The target is a DUF1223 domain-containing protein from Gammaproteobacteria.

Target sequence: MTSVHAVLAAAAALWAAAAAAETITLESPLEQVAVLELYTSHGCNSCPPADAWLRGLTAHPALWRELVPLSFHVDYWDRLGWPDRFARADFSRRQRDYQHSGGIDTVYTPGFVLNGREWRGWFRRAEPAFALGPAVGRLAITVTVGETATVTFRPQGEHDSLQAQFAVLGFGLSSPIGGGENAGKDLREDFVVLGMTQGAAVAGTAVMEWRLPWPQLKDGPAARHGIAAWVSAPGDPRPLQAVGGWLP

Starting minibinder sequence: MIKFRIIKYKDGYALFGEVLDENGNILDRSFHGIAEDEEELKKLIELVIEFHPEYADVKEIEIVEV

Computed backbone of the complex, before any changes:
């Protein structure tokens, strides 16, 4: 039989372990939060400057409040001998879905999509305005790391069916490059979508809810993590509303 | 010299830009994009020229089937 001290120490250890599994809730405003998507690859010789520019948004005053940046690594350069450990076919498909839906005209890297529309300002080094859009509804995500997330959307007005997405983001990722023009460089990357899950369509009601599994993540040491969630019409990748923030 | 190189796959195209020296050696290669068909490939080339004016006078396009 354990002593009273051993029982108390074991109870404290179990309590501390439970307290370490923190649940967070992130909420959007009623107004549409801007979503900036970068389509990139380690195999893309012209992508590192775009990756660096996106990384600079970690210090941007609009971050999380008015802007959710996402970096999607595409796989269509991997077969040419420059594999990208963050690449997923699903991310290449997401970019193609924009082209099929008319959000972009062609599929290229580095490619920016702002609020579901091709953004070409980066090629001119334009400074985009990240301002809240019209009132569309409040989106929230509640999650404990590694567990199923609950996403809720309270639309402003009537809506058709929507789907929700949940992404886990990596920051401070370092990728040594062994070949091509970037050989011998360490690429540093932030906002990298390490994994993403999507829910089934939910009919438009006053409160819509999705339970989204924690995604399988691409491996690699990250200095910190973040999360993002958004809602879109079925078959349409364009975000209607988004929310994002840091994981503790 | 600057030229386009296109790799034609069974299911589409990949578009590259190449910078060559006087002897035909590749000094630089840029990965631009992909297309599912010839109509999309034409649009992709037009976009690349719009954003990379160094390609505006390109006269040579090499197509390699695989």
């Amino acid at each position: 039989m354990t002593s009273v001290h051993a029982v108390l120490a074991a109870a404290a250890a179990l309590w501390a372990a439970a307290a370490a599994a923190e649940t967070i809730t992130l909420e959007s405003p009623l107004e549409q939060v801007a979503v900036l998507e970068l389509y990139t690859s380690h195999g893309c010789n012209s992508c590192p400057p775009a990756d660096a520019w996106l990384r600079g948004l970690t210090a941007h005053p609009a971050l999380w409040r008015e802007l959710v940046p996402l970096s999607f690594h595409v796989d269509y350069w991997d077969r040419l001998g420059w594999p990208d450990r963050f690449a997923r076919a699903d991310f290449s498909r997401r970019q193609r879905d924009y082209q099929h839906s008319g959000g972009i005209d062609t599929v290229y890297t580095p490619g920016f999509v702002l609020n579901g529309r091709e953004w070409r300002g980066w090629f001119r080094r334009a400074e985009p305005a990240f301002a809240l859009g019209p009132a569309v509804g409040r989106l929230a995500i509640t999650v404990t790391v590694g567990e199923t997330a609950t996403v809720t959307f309270r639309p402003q007005g009537e809506h058709d069916s929507l789907q929700a997405q949940f992404a886990v983001l990596g920051f401070g990722l370092s990728s040594p490059i062994g070949g091509g023009e970037n050989a011998g460089k360490d690429l540093r990357e932030d906002f990298v979508v390490l994994g993403m899950t999507q829910g089934a369509a939910v009919a438009g009601t006053a409160v819509m809810e999705w339970r989204l599994p924690w995604p399988q993540l691409k491996d690699g040491p990250a200095a910190r993590h973040g999360i993002a969630a958004w809602v879109s019409a079925p078959g349409d990748p364009r975000p209607l509303q988004a929310v994002g923030g840091w994981l503790p | 010299m600057i030229k386009f190189r296109i790799i034609k796959y069974k299911d589409g195209y990949a578009l590259f830009g190449e910078v060559l020296d006087e002897n035909g050696n590749i000094l630089d290669r840029s990965f631009h994009g992909i297309a599912e068909d010839e109509e999309e490939l034409k649009k992709l080339i037009e976009l690349v020229i719009e954003f990379h004016p160094e390609y505006a006078d390109v006269k040579e396009i090499e197509i390699v089937e695989v």

All structures and binding effects described here were computed, and none was observed in an experiment.

## Step 1: Tyr9

The first edit put phenylalanine in place of Tyr9, which lay in the binder's first strand against the target's Arg79. Predicted binding was stronger, and this became the best design so far. Phe9 kept that contact and, along with the binder's Ile7, reached the target's Leu80. Dropping the hydroxyl probably suited this greasy patch. An unfavorable approach of the binder's Asp28 to the target's Glu181 also disappeared.

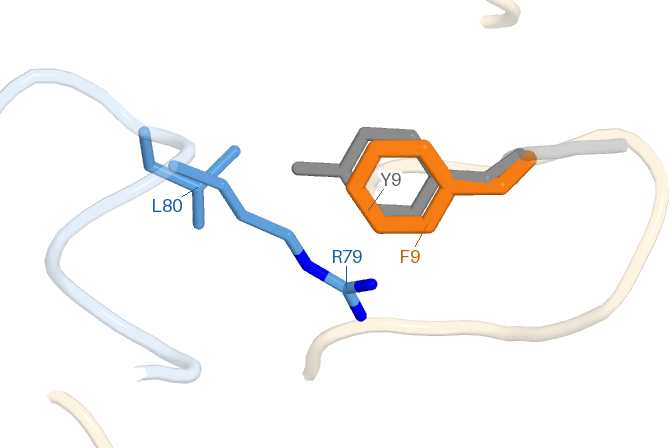
Phenylalanine in place of Tyr9 near Arg79 and Leu80, with the old side chain gray, the new one orange and target residues blue. Only one of the repeated predictions is pictured each time, with dashes for its possible hydrogen bonds; only those that persist from model to model count as bonds in the text.

## Step 2: Ala14

Proline went in place of Ala14, a second-strand residue that grazed the target's Trp77 and Leu80. Computed binding went down sharply. Pro14 rested against Trp77, but the binder's Ile7 lost Leu80. Proline has no backbone amide hydrogen, so it may have disturbed the binder's sheet.

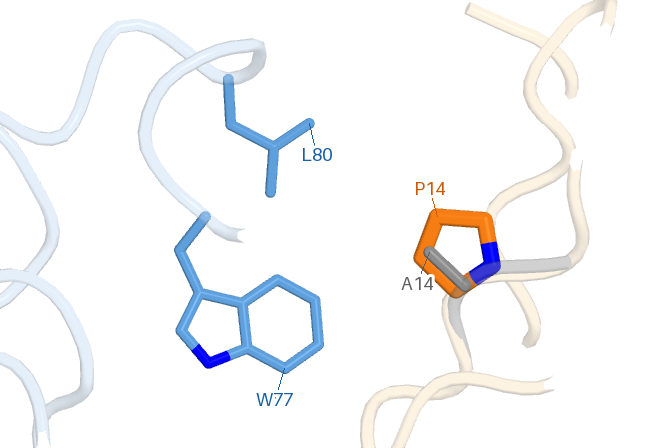
Proline in place of Ala14, beside the target's Trp77 and Leu80.

## Step 3: Phe51

Tyrosine was tried in place of Phe51, which leaned from the binder's helix onto the target's Arg120 and Phe123. The variant was far less likely to bind, by the model, and no reliable complex emerged. The only addition was a hydroxyl, so this spot may have had no room or polar partner for it.

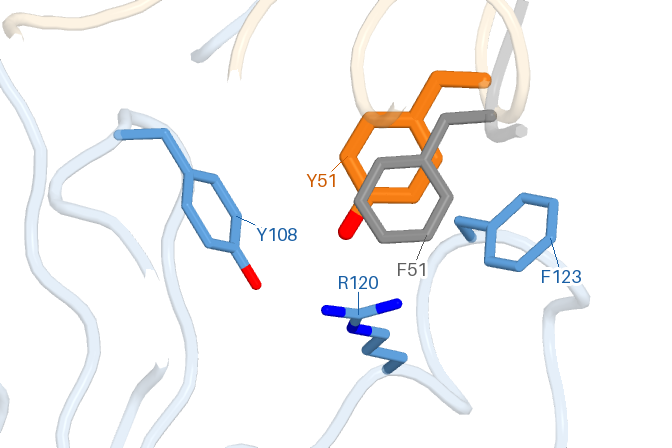
Tyrosine in place of Phe51, with the target's Tyr108, Arg120 and Phe123.

## Step 4: Glu50

This edit put lysine in place of Glu50, a helix residue that formed a salt bridge with the target's Arg120. Predicted binding was much weaker, and the binder's position became uncertain. Reversing the charge presumably turned attraction to the arginine into repulsion.

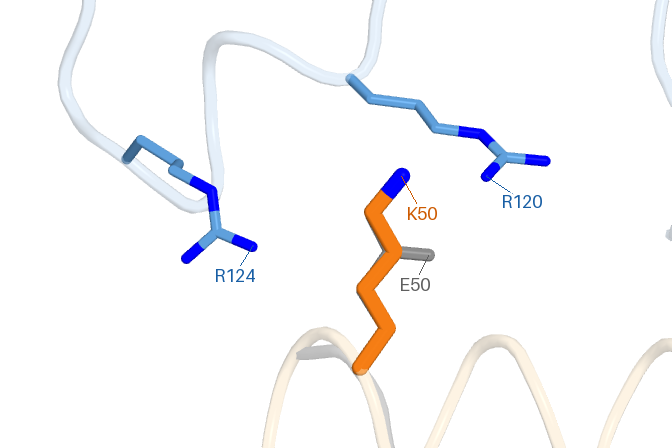
Lysine in place of Glu50, laid onto the earlier design's pose near the target's Arg120 and Arg124.

## Step 5: Ser30

Proline was placed at Ser30, in the binder's third strand, where the serine lightly brushed the target's Asn45. The design underperformed badly in silico, with no trustworthy pose. Nearby, the binder's Arg29, His32 and Ile34 hydrogen-bonded to the target through the backbone, and a rigid ring here may have bent that strand out of line.

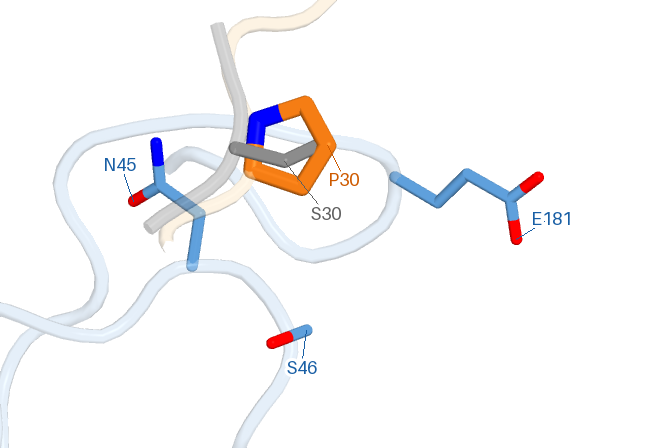
Proline in place of Ser30, near the target's Asn45, Ser46 and Glu181.

## Step 6: Phe16 and Ala35

Two edits came together: glutamine in place of Phe16 and leucine in place of Ala35. From the second strand, Phe16 nestled against the target's Trp77, Leu80 and Trp82, while Ala35, in the third, just reached its Arg96. The pair was predicted to bind far more weakly. Gln16 only skimmed the target's Asn45 and Glu181, Leu35 found no lasting partner, and the binder's Glu36 lost its hydrogen bond to the target's His100. Removing a ring from a hydrophobic cluster was a plausible cause, though neither edit was tested alone.

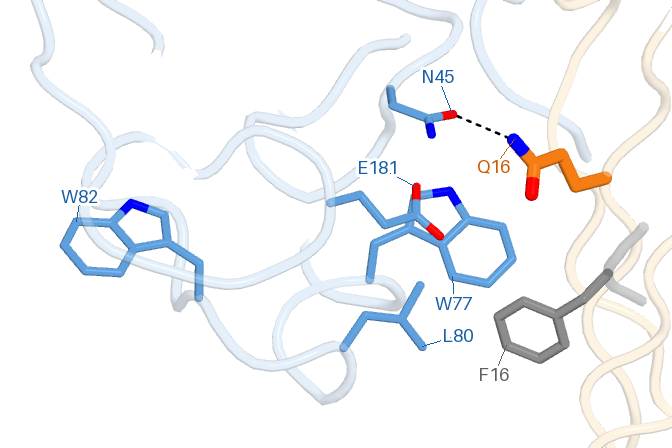
Glutamine in place of Phe16, with the target's Asn45, Trp77, Leu80, Trp82 and Glu181.

## Step 7: Gly33

Arginine went in place of Gly33, a third-strand residue in faint contact with the target's Trp77, Val107 and Tyr108. Computed binding fell steeply. Arg33 hydrogen-bonded to the target's Thr106 and lay against Tyr108, but the binder shifted, separating its Leu47 from Tyr108 and its Glu36 from the target's His100. The long side chain probably displaced the binder, costing more than its new contacts gained.

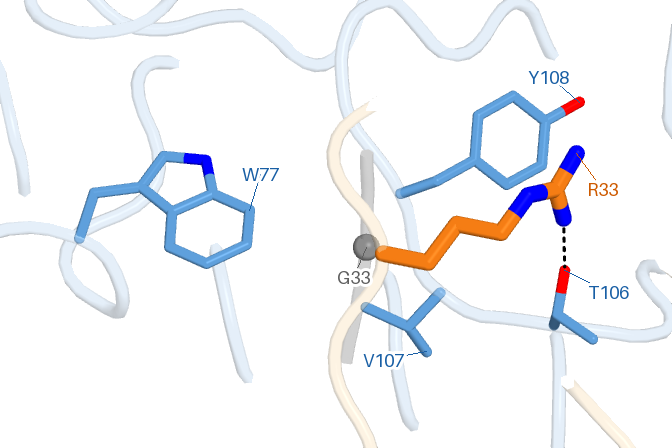
Arginine in place of Gly33, among the target's Trp77, Thr106, Val107 and Tyr108.

## Step 8: Phe16

Tyrosine was put in place of Phe16, the ring against the target's Trp77, Leu80 and Trp82. Predicted binding was weaker. Tyr16 held no consistent contact with the target, suggesting that being aromatic was not enough and that the cluster preferred a wholly nonpolar ring.

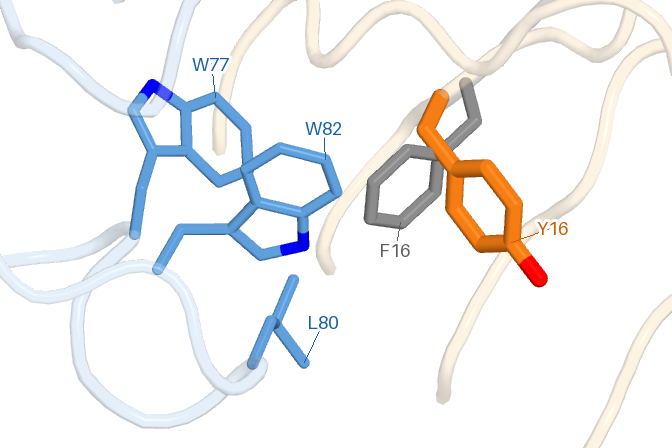
Tyrosine in place of Phe16, beside the target's Trp77, Leu80 and Trp82.

## Step 9: Asp28 and Phe51

This step combined glutamate in place of Asp28, which grazed the target's Asn45 from the third strand, with tyrosine in place of Phe51, which met its Arg120 and Phe123. By the model, the design was much less likely to bind, and it could not be placed reliably. Tyr51 alone had done the same in step 3, so little could be learned about Glu28.

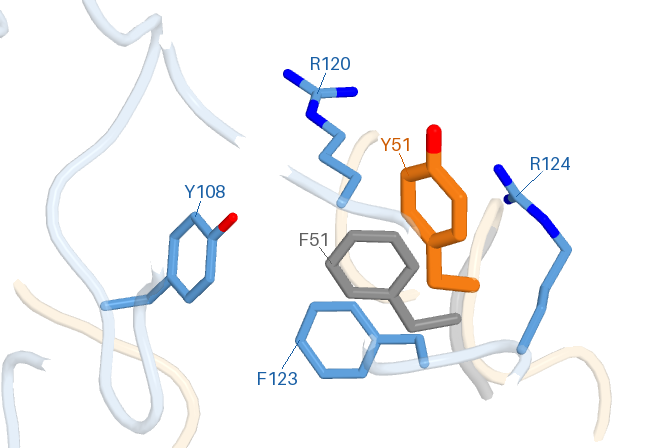
Tyrosine in place of Phe51, near the target's Tyr108, Arg120, Phe123 and Arg124.

## Step 10: Leu47

Isoleucine went in place of Leu47, a helix residue resting on the target's Tyr108. Computed binding was essentially unchanged, and the best design so far kept its leucine. Ile47 touched the target's Thr106, Tyr108 and Arg120, while the binder's Ile7 lost the target's Leu80. The site seemed to accept either aliphatic shape.

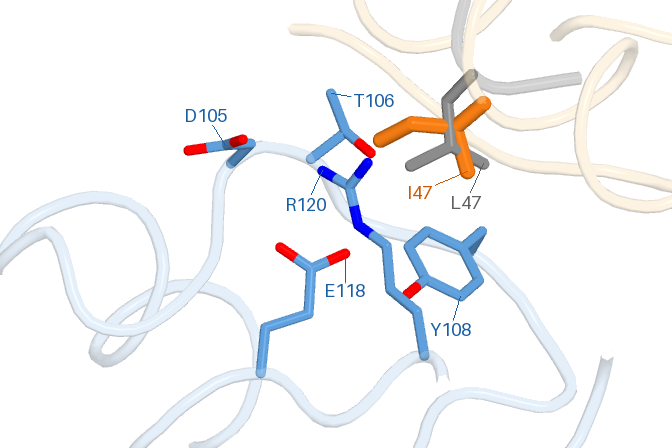
Isoleucine in place of Leu47, with the target's Asp105, Thr106, Tyr108, Glu118 and Arg120.

## Step 11: Phe31 and Glu36

The edits were leucine in place of Phe31 and proline in place of Glu36. Phe31, in the third strand, lay against the target's Gly43 and Trp77. Glu36, in the following loop, made a salt bridge with the target's Arg96 and a hydrogen bond with its His100. Predicted binding was far weaker, with no dependable pose. Proline could supply neither polar interaction, a likely cost, but its effect could not be separated from the leucine's.

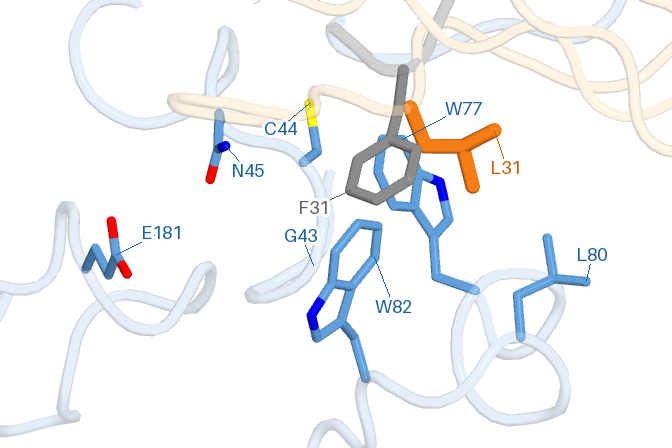
Leucine in place of Phe31, with target residues including Gly43, Trp77 and Trp82.

## Step 12: Ser30

Threonine was tried in place of Ser30, at the fringe of the target's Asn45. The variant underperformed by a wide margin in silico and yielded no convincing complex. The serine's slight contact did not explain this, although the failure of both proline and threonine hinted at a tight limit on size or backbone shape.

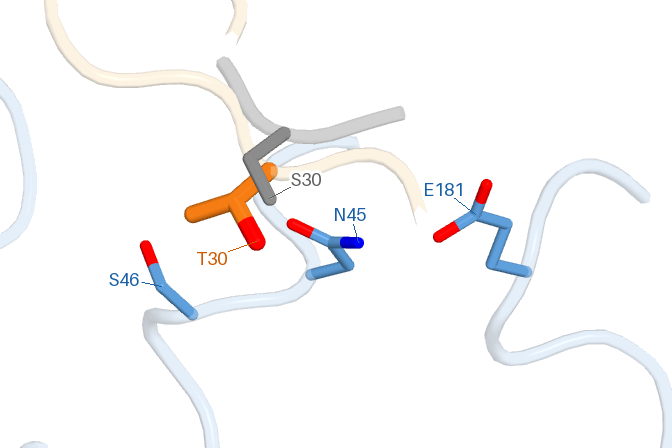
Threonine in place of Ser30, near the target's Asn45, Ser46 and Glu181.

## Step 13: Ile34 and Glu36

Proline went in place of Ile34, and aspartate in place of Glu36. Ile34 touched the target's Tyr76 and Val107 and shared a backbone hydrogen bond with the latter, while Glu36 engaged its Arg96 and His100. Computed binding dropped heavily. Pro34 kept the side-chain contacts but lost the backbone bond, and the shorter Asp36 kept the salt bridge but missed His100. The binder's Glu40 gained a hydrogen bond to the target's Gln99, and its Ile7 lost the target's Leu80. Either edit could have been responsible.

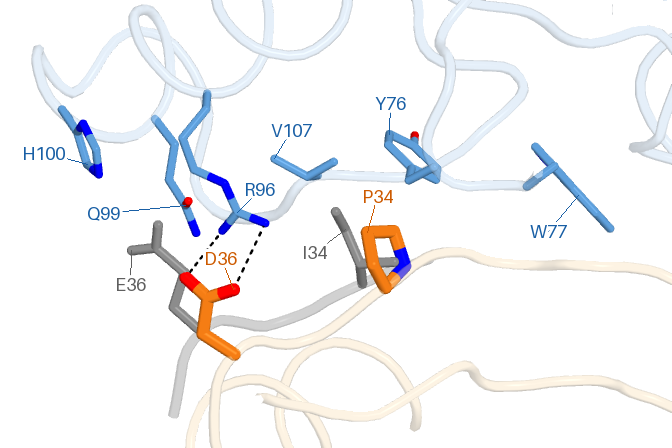
Proline in place of Ile34 and aspartate in place of Glu36, with target residues including Tyr76, Arg96, His100 and Val107.

## Step 14: Phe16 and Glu40

This step put isoleucine in place of Phe16, which sat against the target's Trp77, Leu80 and Trp82, and glutamine in place of Glu40, a helix residue salt-bridged to its Arg96. The design was predicted to bind more weakly. Ile16 barely reached Leu80, Gln40 merely brushed the target's Gln99 and Thr106, and the binder's Glu36 no longer lay snugly against Arg96. Both the lost ring and the lost charge may have contributed.

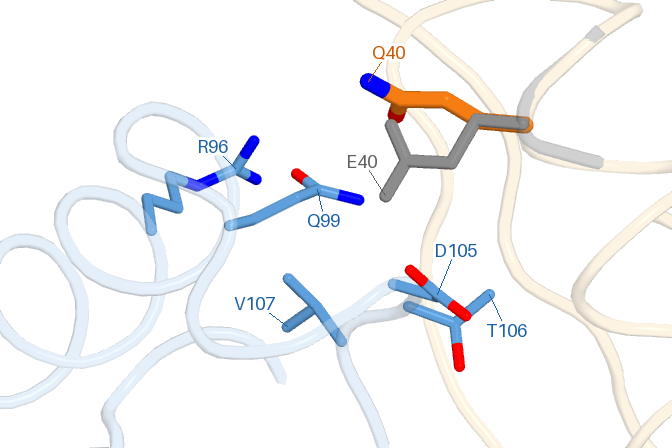
Glutamine in place of Glu40, near the target's Arg96, Gln99, Asp105, Thr106 and Val107.

## Step 15: Phe31

Proline was put in place of Phe31, the third-strand ring against the target's Gly43 and Trp77. Computed binding went up, and the edit joined Phe9 in the best design so far. Pro31 kept Trp77, the binder's Ser30 gained a hydrogen bond to the target's Asn45, and its Glu40 settled against the target's Gln99. The binder's Ile7 and Phe9 both lost the target's Leu80. Proline may have fixed the backbone in a shape that presented Ser30 well, something leucine would not have enforced.

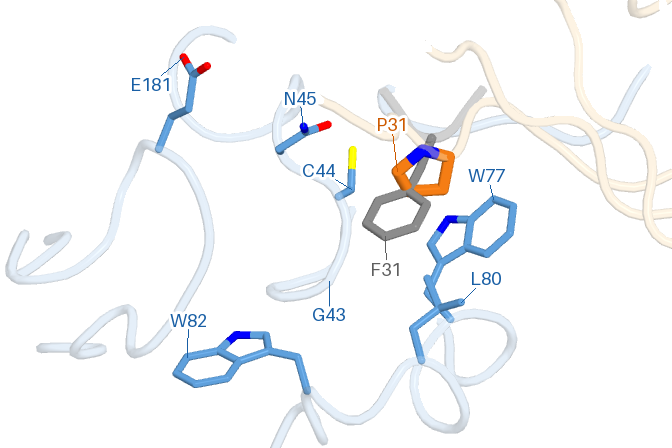
Proline in place of Phe31, with target residues including Gly43, Asn45 and Trp77.

## Step 16: Phe51 and His52

The edits were leucine in place of Phe51 and tyrosine in place of His52. Phe51 now touched the target's Tyr108, Arg120 and Phe123, whereas His52, in the loop after the helix, had no stable partner. The pair outperformed the best design so far in silico and was kept. Leu51 retained the phenylalanine's partners, and Tyr52 lay against Phe123. A compact nonpolar residue beside a new ring may have covered this patch better, though neither edit could be credited alone.

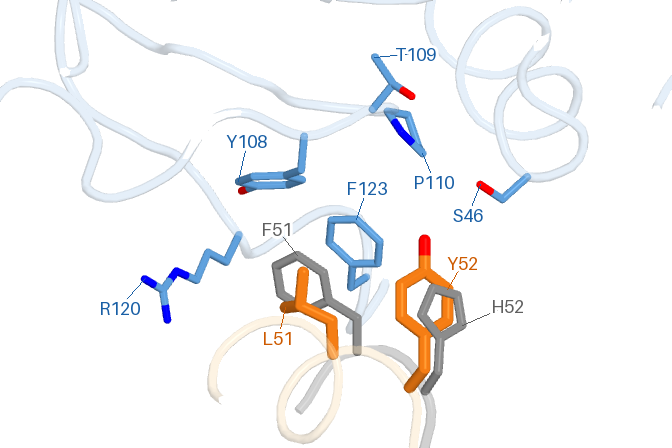
Leucine in place of Phe51 and tyrosine in place of His52, with target residues including Tyr108, Arg120 and Phe123.

## The resulting design

The best design overall carried Phe9, Pro31, Leu51 and Tyr52. Its predicted binding was far stronger than the starting design's, and its interface was modelled with confidence.

Final sequence: MIKFRIIKFKDGYALFGEVLDENGNILDRSPHGIAEDEEELKKLIELVIELYPEYADVKEIEIVEV

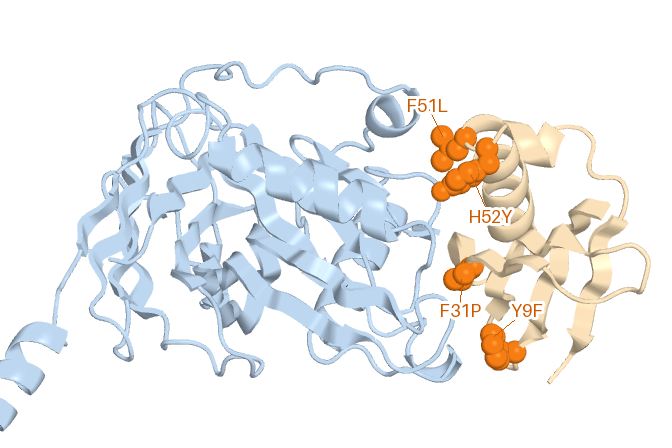
The final complex, with the target pale blue, the binder pale orange and side chains that differ from the start as orange spheres.

## What this target wants

The predictions favored a binder strand lying close along the target, with backbone hydrogen bonds from Arg29, His32 and Ile34 to the target's Asn45, Thr109 and Val107, respectively. Along that strand, they favored serine at 30, proline at 31 and glycine at 33. Proline's value depended on position, since designs carrying it at 14, 30, 34 or 36 fared poorly, the last two alongside other edits.

Nonpolar side chains were favored on two patches. Phenylalanines at binder positions 9 and 16 suited the target's surface around Trp77, Arg79 and Leu80. Leucine or isoleucine at 47, and leucine at 51 paired with tyrosine at 52, suited its Tyr108, Arg120 and Phe123. Acidic partners for the target's arginines were also favored: Glu50 for Arg120 and, on evidence from combined edits only, Glu36 and Glu40 for Arg96.

The predictions argued against tyrosine at binder positions 9, 16 and 51, a larger residue at 30 or 33, and a positive charge facing the target's Arg120.